# Designing a nanobody against a Campylobacter PIN domain protein

Target, a PIN domain protein from Campylobacter: MNRVFLDTNSLIDILIDENNSKEYDKIRGSADNIKNSRVVIEEYLEQGYTLVVNTTSITNTTYFLQDRQKIATDIVIDKISMIEEDEDLFLVVLETKQIRQKAREYARENDADYEDALQYFCAKESGCDTIITNDKNFPKLDIRLTRTNKNLENYYPNTIK

Starting nanobody, numbered sequentially along its chain: DVQLVESGGGLVQPGGSLRLSCAASGDKFIRYTMGWYRQAPGKQRELVATISIFGLTKYADSVKGRFTISRDNAKNTVYLQMNSLRPEDTAVYYCNAYRVSKNRPLLDYWGQGTLVTVSS

Backbone model:
């Protein structure tokens, strides 16, 4: 079963109302970047991938949509319910004590961002073959990184060449 | 299950406009890709437009620039704004809702259709 992990920004990209997202456009650069994220993610779905997210990303996305974007509560809850309940499309990964410990060790040893490390280990423990992220500093290890920003290069682990 | 009810069809002159609506009830509207299809007499049903769960739109080449699909998740409704109508747009228009499923029976639902006639 093919699994692709979405980082927090990629999850926001598929849930935000792009027509009313001027603040988000400043962060993401343009509505074209949001649209390209959606195109890329839909291509994975069409290939039979499950979209994988961690629980912290759901909470952060909920806050962003409800409190920063001022999207109506019922609409935000419907979006989150789709992610948490639609097992045909989504898998939610819990940040277990073991995942958190691996993330802390990696972050300390590599001077890396803890949330990036957390998401990497969530992706690894759930068997993702790909992570969708535009973060240049996201761990480049044994999992492919797919970029949705056209100005960034994908990362391919050596085992793929 | 999803129930779909179309409205807004009718008789219109060439060059005119119509707005079709499709109200959905039952299962959660937000989980479905919504679409409009049409079937003219003696022809196969053809895709007109879709709007995905992520808001991406696709259009048949014959309607690009003239038709706009949109969805209102608060009202559980999908719309088709049809401008610059031509006699060849005459057809029964059907609303469709479907989910992509990794186990490959697609779950899809259809409305009963609304007739659009473009004639002088």
């Amino acid at each position: 079963m093919n699994r692709v992990f979405l980082d927090t920004n990629s999850l926001i990209d598929i849930l935000i109302d792009e027509n009313n997202s001027k603040e988000y456009d400043k962060i993401r650069g343009s509505a074209d970047n949001i649209k390209n994220s959606r195109v890329v993610i839909e291509e994975y779905l069409e290939q039979g991938y499950t979209l994988v997210v961690n629980t912290t990303s759901i909470t952060n996305t909920t806050y962003f949509l409800q409190d920063r974007q001022k999207i109506a509560t019922d609409i935000v809850i419907d979006k989150i319910s789709m992610i948490e309940e639609d097992e045909d499309l989504f898998l939610v990964v819990l940040e277990t004590k073991q995942i958190r410990q691996k993330a802390r060790e990696y972050a300390r040893e590599n001077d890396a961002d803890y949330e990036d490390a957390l998401q990497y280990f969530c992706a690894k423990e759930s068997g993702c073959d790909t992570i969708i992220t535009n973060d240049k500093n996201f761990p480049k290890l044994d999992i492919r990184l797919t970029r949705t920003n056209k100005n960034l290069e994908n990362y391919y682990p050596n085992t793929i060449k | 299950d999803v129930q779909l009810v179309e409205s807004g069809g009718g008789l219109v002159q060439p060059g005119g406009s119509l707005r079709l609506s499709c109200a959905a009830s039952g299962d959660k509207f937000i989980r479905y890709t919504m679409g409009w299809y049409r079937q003219a007499p003696g022809k196969q049903r053809e895709l007109v437009a879709t709007i995905s769960i992520f808001g991406l739109t696709k259009y048949a080449d014959s309607v690009k620039g003239r038709f706009t699909i949109s969805r209102d998740n608060a009202k559980n409704t999908v719309y088709l704004q049809m401008n610059s109508l031509r006699p060849e747009d005459t057809a029964v228009y059907y609303c469709n809702a479907y989910r992509v499923s990794k186990n490959r029976p697609l779950l899809d639902y259809w409305g009963q259709g609304t007739l659009v006639t473009v004639s002088s």

All complexes here are computer models, and the binding outcomes drawn from them are predictions rather than measurements.

## 1. Leu56Phe

Problem: Leu56, in the binder's CDR2 loop, rests against Arg38, Val39 and Glu42 on a target helix. What happens with phenylalanine in its place?

Solution: The variant is predicted to bind worse, so the starting design remains the template. No reliable complex emerges, but the larger, rigid ring may fit this helix less comfortably than leucine.

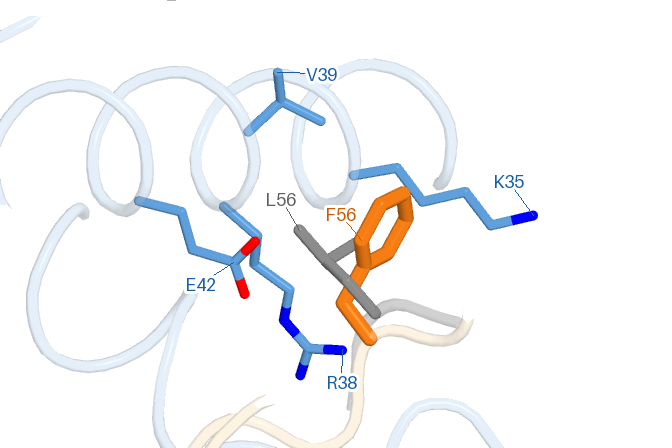
Leu56Phe, with the old side chain in gray, the new in orange, and target Lys35, Arg38, Val39 and Glu42 in blue. In every panel, a dashed line is a polar contact in that particular model; some don't hold up in repeat predictions, and the text doesn't count them.

## 2. Phe54Arg

Problem: Binder Phe54, also in CDR2, nestles among target Ile14, Arg38, Ile41, Glu42 and Leu45, and its backbone hydrogen-bonds to Arg38. How does arginine fare here?

Solution: It is predicted to impair binding severely, and the template stays. The pose is uncertain; a likely cost is pushing a charge among hydrophobic side chains, beside the target's own Arg38.

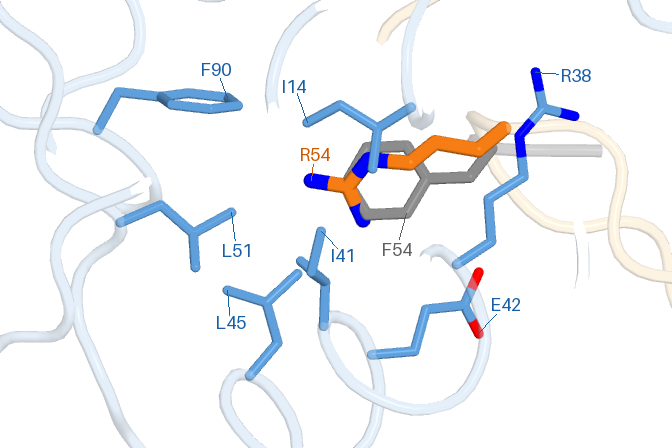
Phe54Arg laid onto the template's pose, near target Ile14, Arg38, Ile41, Glu42 and Leu45.

## 3. Ile30Val, Leu56Ala and Ser101Arg

Problem: Binder Ile30 in CDR1 contacts target Asp78 and Lys79, Leu56 lies against the target helix, and Ser101 in CDR3 grazes target Asp88. What if the first two shrink and the third becomes arginine?

Solution: This combination is predicted to bind worse and is dropped. Val30 only brushes the target, Ala56 has no stable contact, and Arg101 stays marginal. Binder Ser52 also loses its hydrogen bond to target Glu42. Reduced packing is a plausible cause, though no substitution is isolated.

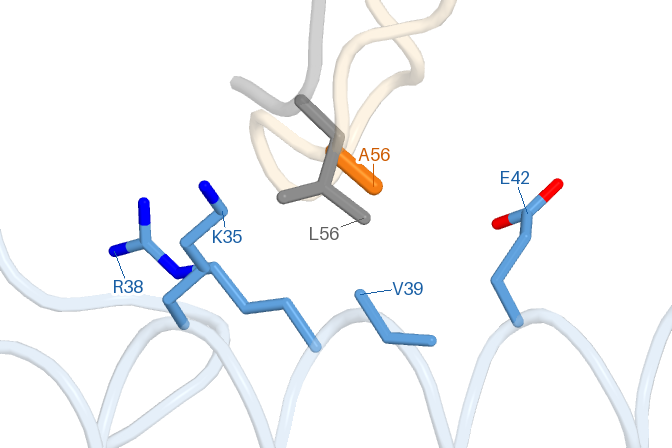
Leu56Ala beside target Lys35, Arg38, Val39 and Glu42.

## 4. Phe54Gly and Leu56Val

Problem: Binder Phe54 and Leu56 together cover the helix around target Arg38 and Glu42. What follows from removing the ring and shortening the leucine?

Solution: The variant is predicted to bind far worse, leaving the template unchanged. It cannot be placed reliably, presumably because so much hydrophobic surface is gone.

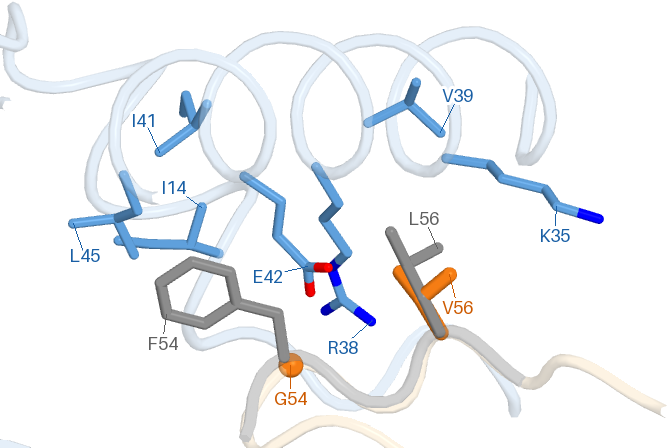
Phe54Gly and Leu56Val laid onto the template's pose, near target Ile14, Arg38, Val39, Glu42 and Leu45.

## 5. Lys102Ser

Problem: Lys102 in the binder's CDR3 hydrogen-bonds to Thr50 on a target strand. Does a short, uncharged serine change things?

Solution: Predicted binding is about the same, and the template keeps lysine. Ser102 makes no lasting contact and binder Lys58 loses its salt bridge to target Glu46, while CDR1 gains packing against target Met82 and Asp86. The bond to Thr50 seems dispensable.

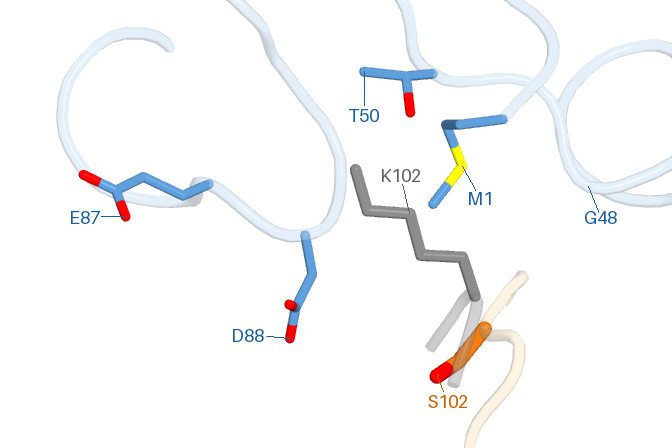
Lys102Ser near target Gly48, Thr50 and Asp88.

## 6. Phe54His

Problem: Binder Phe54 meets the hydrophobic target residues Ile14, Ile41 and Leu45. How does another aromatic ring, histidine, compare?

Solution: Histidine is predicted to impair binding greatly, so phenylalanine stays. With no trustworthy pose, the reason is an inference: a smaller, more polar ring probably suits this greasy patch poorly.

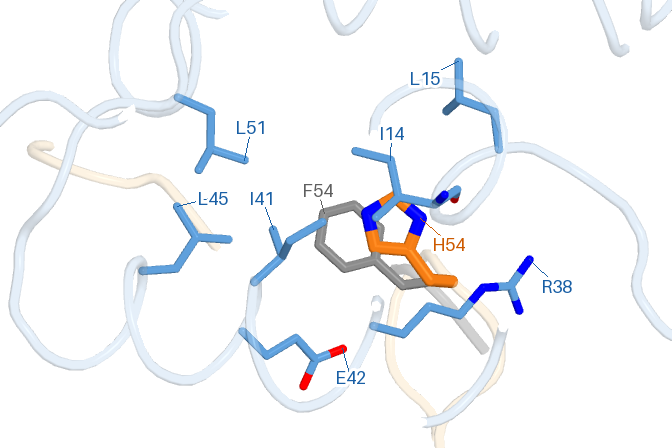
Phe54His laid onto the template's pose, near target Ile14, Arg38, Ile41, Glu42 and Leu45.

## 7. Arg31Phe and Ser101Asn

Problem: Binder Arg31 in CDR1 leans on target Met82, while Ser101 skims target Asp88. What do phenylalanine and asparagine do in their places?

Solution: They leave predicted binding essentially unchanged and are not kept. Phe31 contacts target Met82 and Asp86, and Asn101 lightly touches target Leu45, Asp88 and Leu89. The ring may simply replace the packing that arginine's long chain supplies.

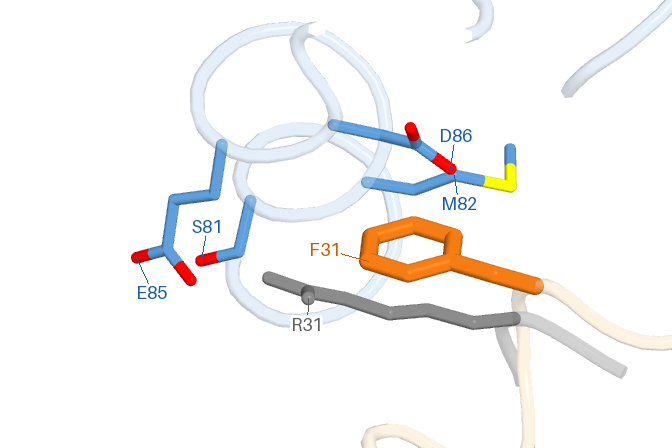
Arg31Phe near target Ser81, Met82, Glu85 and Asp86.

## 8. Ser101Arg and Lys102Arg

Problem: Binder Ser101 sits at the edge of target Asp88, and Lys102 bonds to target Thr50. What if both become arginine?

Solution: The variant is predicted to bind about as well as the template, which stays. Arg101 rests against target Asp88, while Arg102 contacts target Met1 and hydrogen-bonds to Thr50 and the Glu87 backbone. The cost of ordering and dehydrating long, charged side chains may offset these additions.

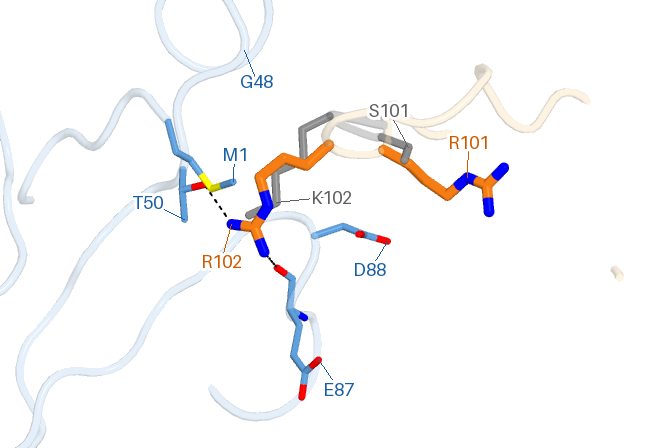
Ser101Arg and Lys102Arg near target Met1, Thr50, Glu87 and Asp88.

## 9. Lys28Tyr and Ile53Met

Problem: Binder Lys28 in CDR1 forms a salt bridge with target Asp78, and Ile53 in CDR2 just reaches target Met82 and Leu89. How do tyrosine and methionine compare?

Solution: Predicted binding holds level, so the template stands. Tyr28 lies against target Ser81 and hydrogen-bonds to Glu85, and Met53 settles against target Met82 and Leu89. The salt bridges from binder Lys28 and Lys58 disappear, so gains and losses may cancel.

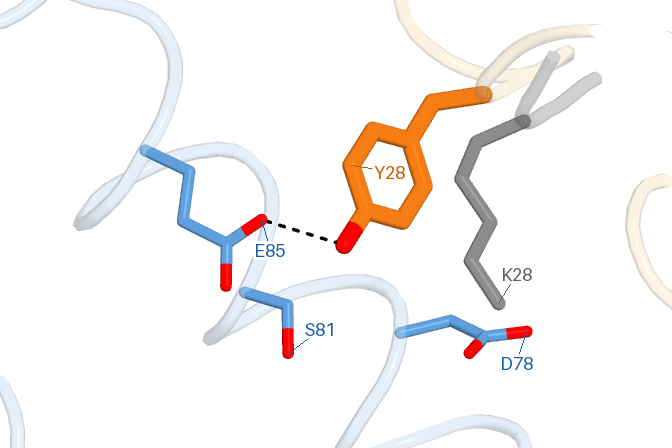
Lys28Tyr near target Asp78, Ser81 and Glu85.

## 10. Ile30Tyr and Tyr98Arg

Problem: Binder Ile30 touches target Asp78 and Lys79, whereas Tyr98 in CDR3 has no consistent partner. What comes of tyrosine at 30 and arginine at 98?

Solution: The pair is predicted to improve binding and enters the template. Tyr30 lies across target Met82, Asp86 and Leu89 and hydrogen-bonds to Asp86, its ring and hydroxyl matching a partly hydrophobic, partly acidic surface. Binder Phe54 adds a backbone bond to target Glu42, while the salt bridges from binder Lys58 to target Glu46 and binder Arg99 to target Asp86 vanish. Arg98 makes no stable contact, so Tyr30 is the likelier contributor, although it is not tested alone.

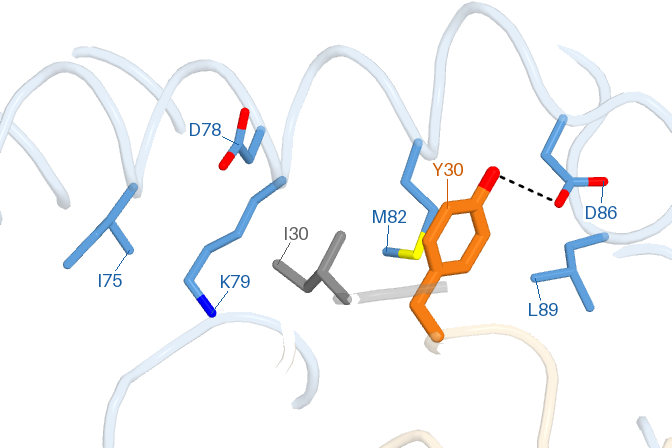
Ile30Tyr near target Asp78, Lys79, Met82, Asp86 and Leu89.

## 11. Arg31Lys

Problem: In the new template, binder Arg31 forms a salt bridge with target Asp86. Does lysine behave differently?

Solution: No real change in binding is predicted, and arginine stays. Lys31 pairs with target Asp88 instead, apparently an even trade along this acidic loop.

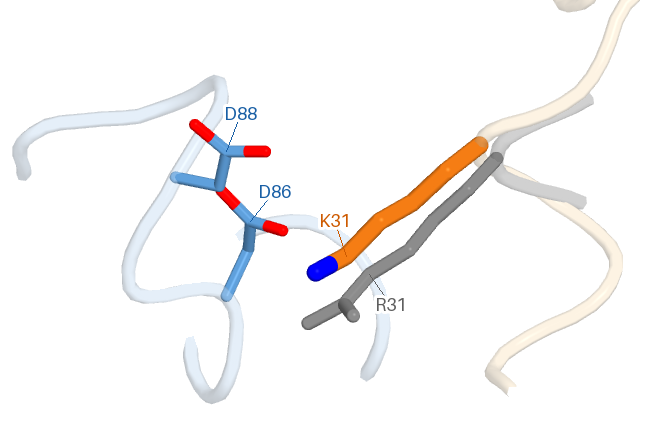
Arg31Lys near target Asp86 and Asp88.

## 12. Leu56Gly and Arg99Asp

Problem: Binder Leu56 now contacts target Lys35, Arg38, Val39 and Glu42, and Arg99 in CDR3 forms a salt bridge with target Asp88. What if one loses its side chain and the other reverses charge?

Solution: The substitutions are predicted to impair binding and are discarded. Gly56 scarcely reaches target Arg38, and Asp99 has no lasting contact. Lost packing and repulsion from the acidic loop could each contribute.

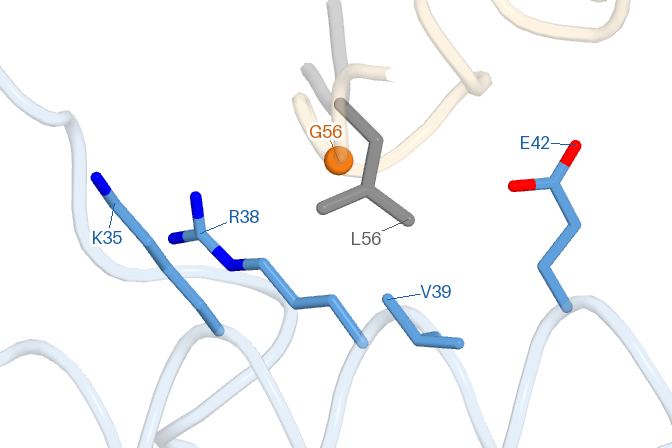
Leu56Gly beside target Lys35, Arg38, Val39 and Glu42.

## 13. Ser52Thr and Gly55Pro

Problem: In the binder's CDR2, Ser52 hydrogen-bonds to target Glu42, and Gly55 brushes target Glu18 and Glu42. How does the loop respond to threonine and proline?

Solution: The variant is predicted to bind much like the template and is not adopted. Thr52 preserves the bond to target Glu42, and the Pro55 backbone bonds to target Arg38, though binder Phe54 and Lys102 lose their bonds to target Glu42 and Thr50. Either small hydroxyl side chain seems acceptable at 52.

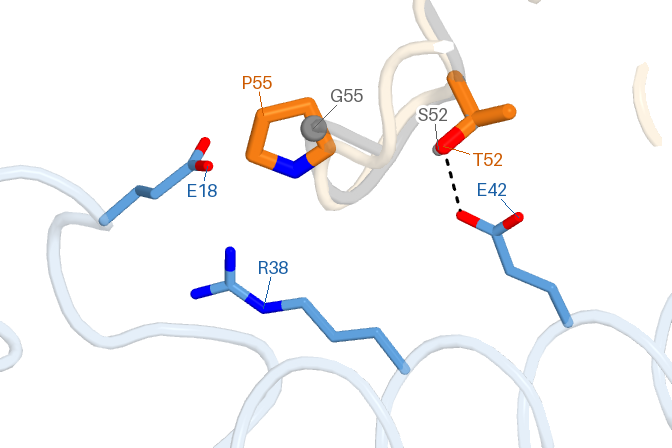
Ser52Thr and Gly55Pro near target Glu18, Arg38 and Glu42.

## 14. Ser52Arg and Lys102Ser

Problem: Binder Ser52 bonds to target Glu42, while Lys102 touches target Gly48 and bonds to Thr50. What happens with arginine at 52 and serine at 102?

Solution: This variant is predicted to bind worse, so the template is retained. Yet Arg52 forms salt bridges with target Glu42 and Glu46, and Ser102 bonds to the backbone of target Gly48, so the contacts do not explain the result. Since Lys102Ser alone is neutral on the earlier template, suspicion falls on the bulky arginine.

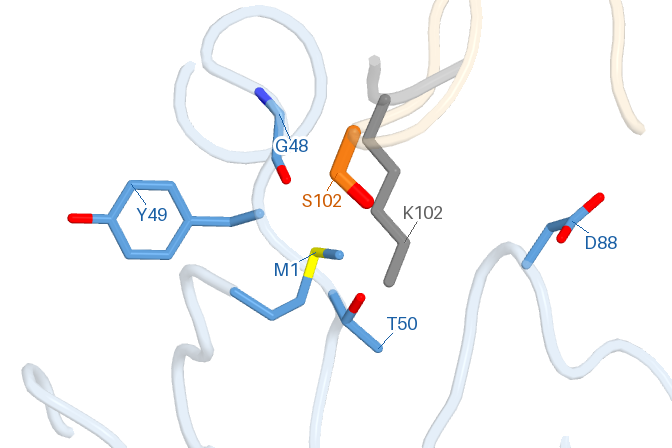
Lys102Ser near target Met1, Gly48, Thr50 and Asp88.

## 15. Asn103Gly

Problem: Asn103 in the binder's CDR3 has no persistent contact with the target. Does replacing it with glycine matter?

Solution: Glycine is predicted to improve binding and joins the template. It only grazes target Glu46 and Gly48, but neighboring binder Arg104 gains a salt bridge with target Asp88. Glycine permits backbone angles that other residues disfavor, which may let CDR3 settle more comfortably.

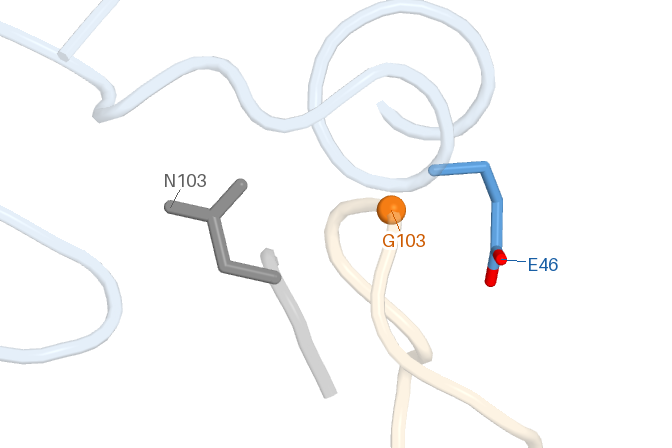
Asn103Gly near target Glu46, with the old binder laid onto the new pose.

## 16. Lys102Ser, Arg104Gly and Pro105Ile

Problem: Binder Lys102 touches target Gly48 and bonds to Thr50 and the Asp88 backbone. Binder Arg104 pairs with target Asp88, and binder Pro105 has no regular partner. What if they become serine, glycine and isoleucine?

Solution: The variant is predicted to bind better and becomes the template. Ser102 hydrogen-bonds to target Asp88 through both backbone and side chain, Gly104 brushes target Gly48, and Ile105 makes no stable contact. Serine brings no gain in variants 5 and 14, so a reshaped loop may be what positions it here. The credit belongs to the group.

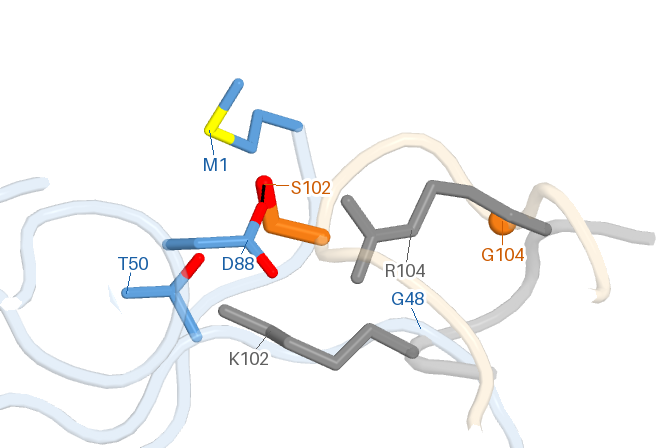
Lys102Ser and Arg104Gly near target Gly48, Thr50 and Asp88, with the old binder laid onto the new pose.

## 17. Tyr30Ser, Ser101Asn and Ser102Thr

Problem: Binder Tyr30 covers target Met82, Asp86 and Leu89, while Ser101 skims target Gly48 and Asp88, and Ser102 bonds to that same aspartate. How do serine, asparagine and threonine fare in their places?

Solution: Together they are predicted to impair binding sharply, and the template stays. Ser30 loses hold of the target, Asn101 remains peripheral, and Thr102 touches target Asp88 without the hydrogen bonds. Asn101 is tolerated in variant 7, which points toward positions 30 and 102 without separating them.

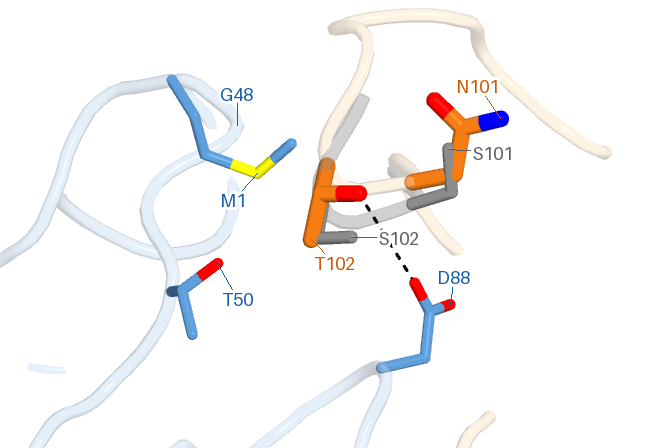
Ser101Asn and Ser102Thr near target Gly48, Thr50 and Asp88.

## The final design

Variant 16 is the best overall and is predicted to bind far better than the starting nanobody, with a confidently modeled interface. It carries Ile30Tyr, Tyr98Arg, Lys102Ser, Asn103Gly, Arg104Gly and Pro105Ile.

Final sequence: DVQLVESGGGLVQPGGSLRLSCAASGDKFYRYTMGWYRQAPGKQRELVATISIFGLTKYADSVKGRFTISRDNAKNTVYLQMNSLRPEDTAVYYCNARRVSSGGILLDYWGQGTLVTVSS

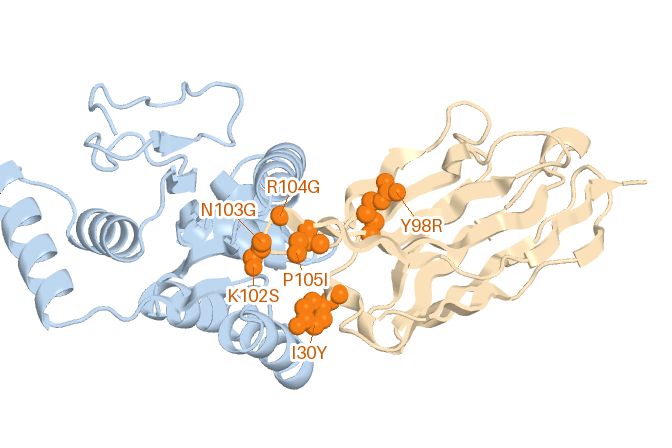
The final complex, with the target in pale blue, the binder in pale orange and side chains that differ from the start as orange spheres.

## What this target wants from a binder

The predictions favor a hydrophobic CDR2 anchor: Phe54 against target Ile14, Ile41 and Leu45, and Leu56 along the helix at target Arg38 and Val39. Beside them, a small hydroxyl side chain at binder position 52 suits target Glu42.

Around target Met82 and the acidic loop, the models favor tyrosine at binder position 30, with Arg99 and Ser102 engaging target Asp88. That serine appears useful in a CDR3 with glycines at 103 and 104. Binder positions 31 and 101 are more forgiving.

The predictions argue most strongly against replacing binder Phe54 with a polar, charged or tiny residue. They also disfavor phenylalanine at 56 and, on evidence from combined substitutions, shrinking 30 or 56, arginine at 52 and an acid at 99. Extra salt bridges and hydrogen bonds alone do not reliably improve predicted binding.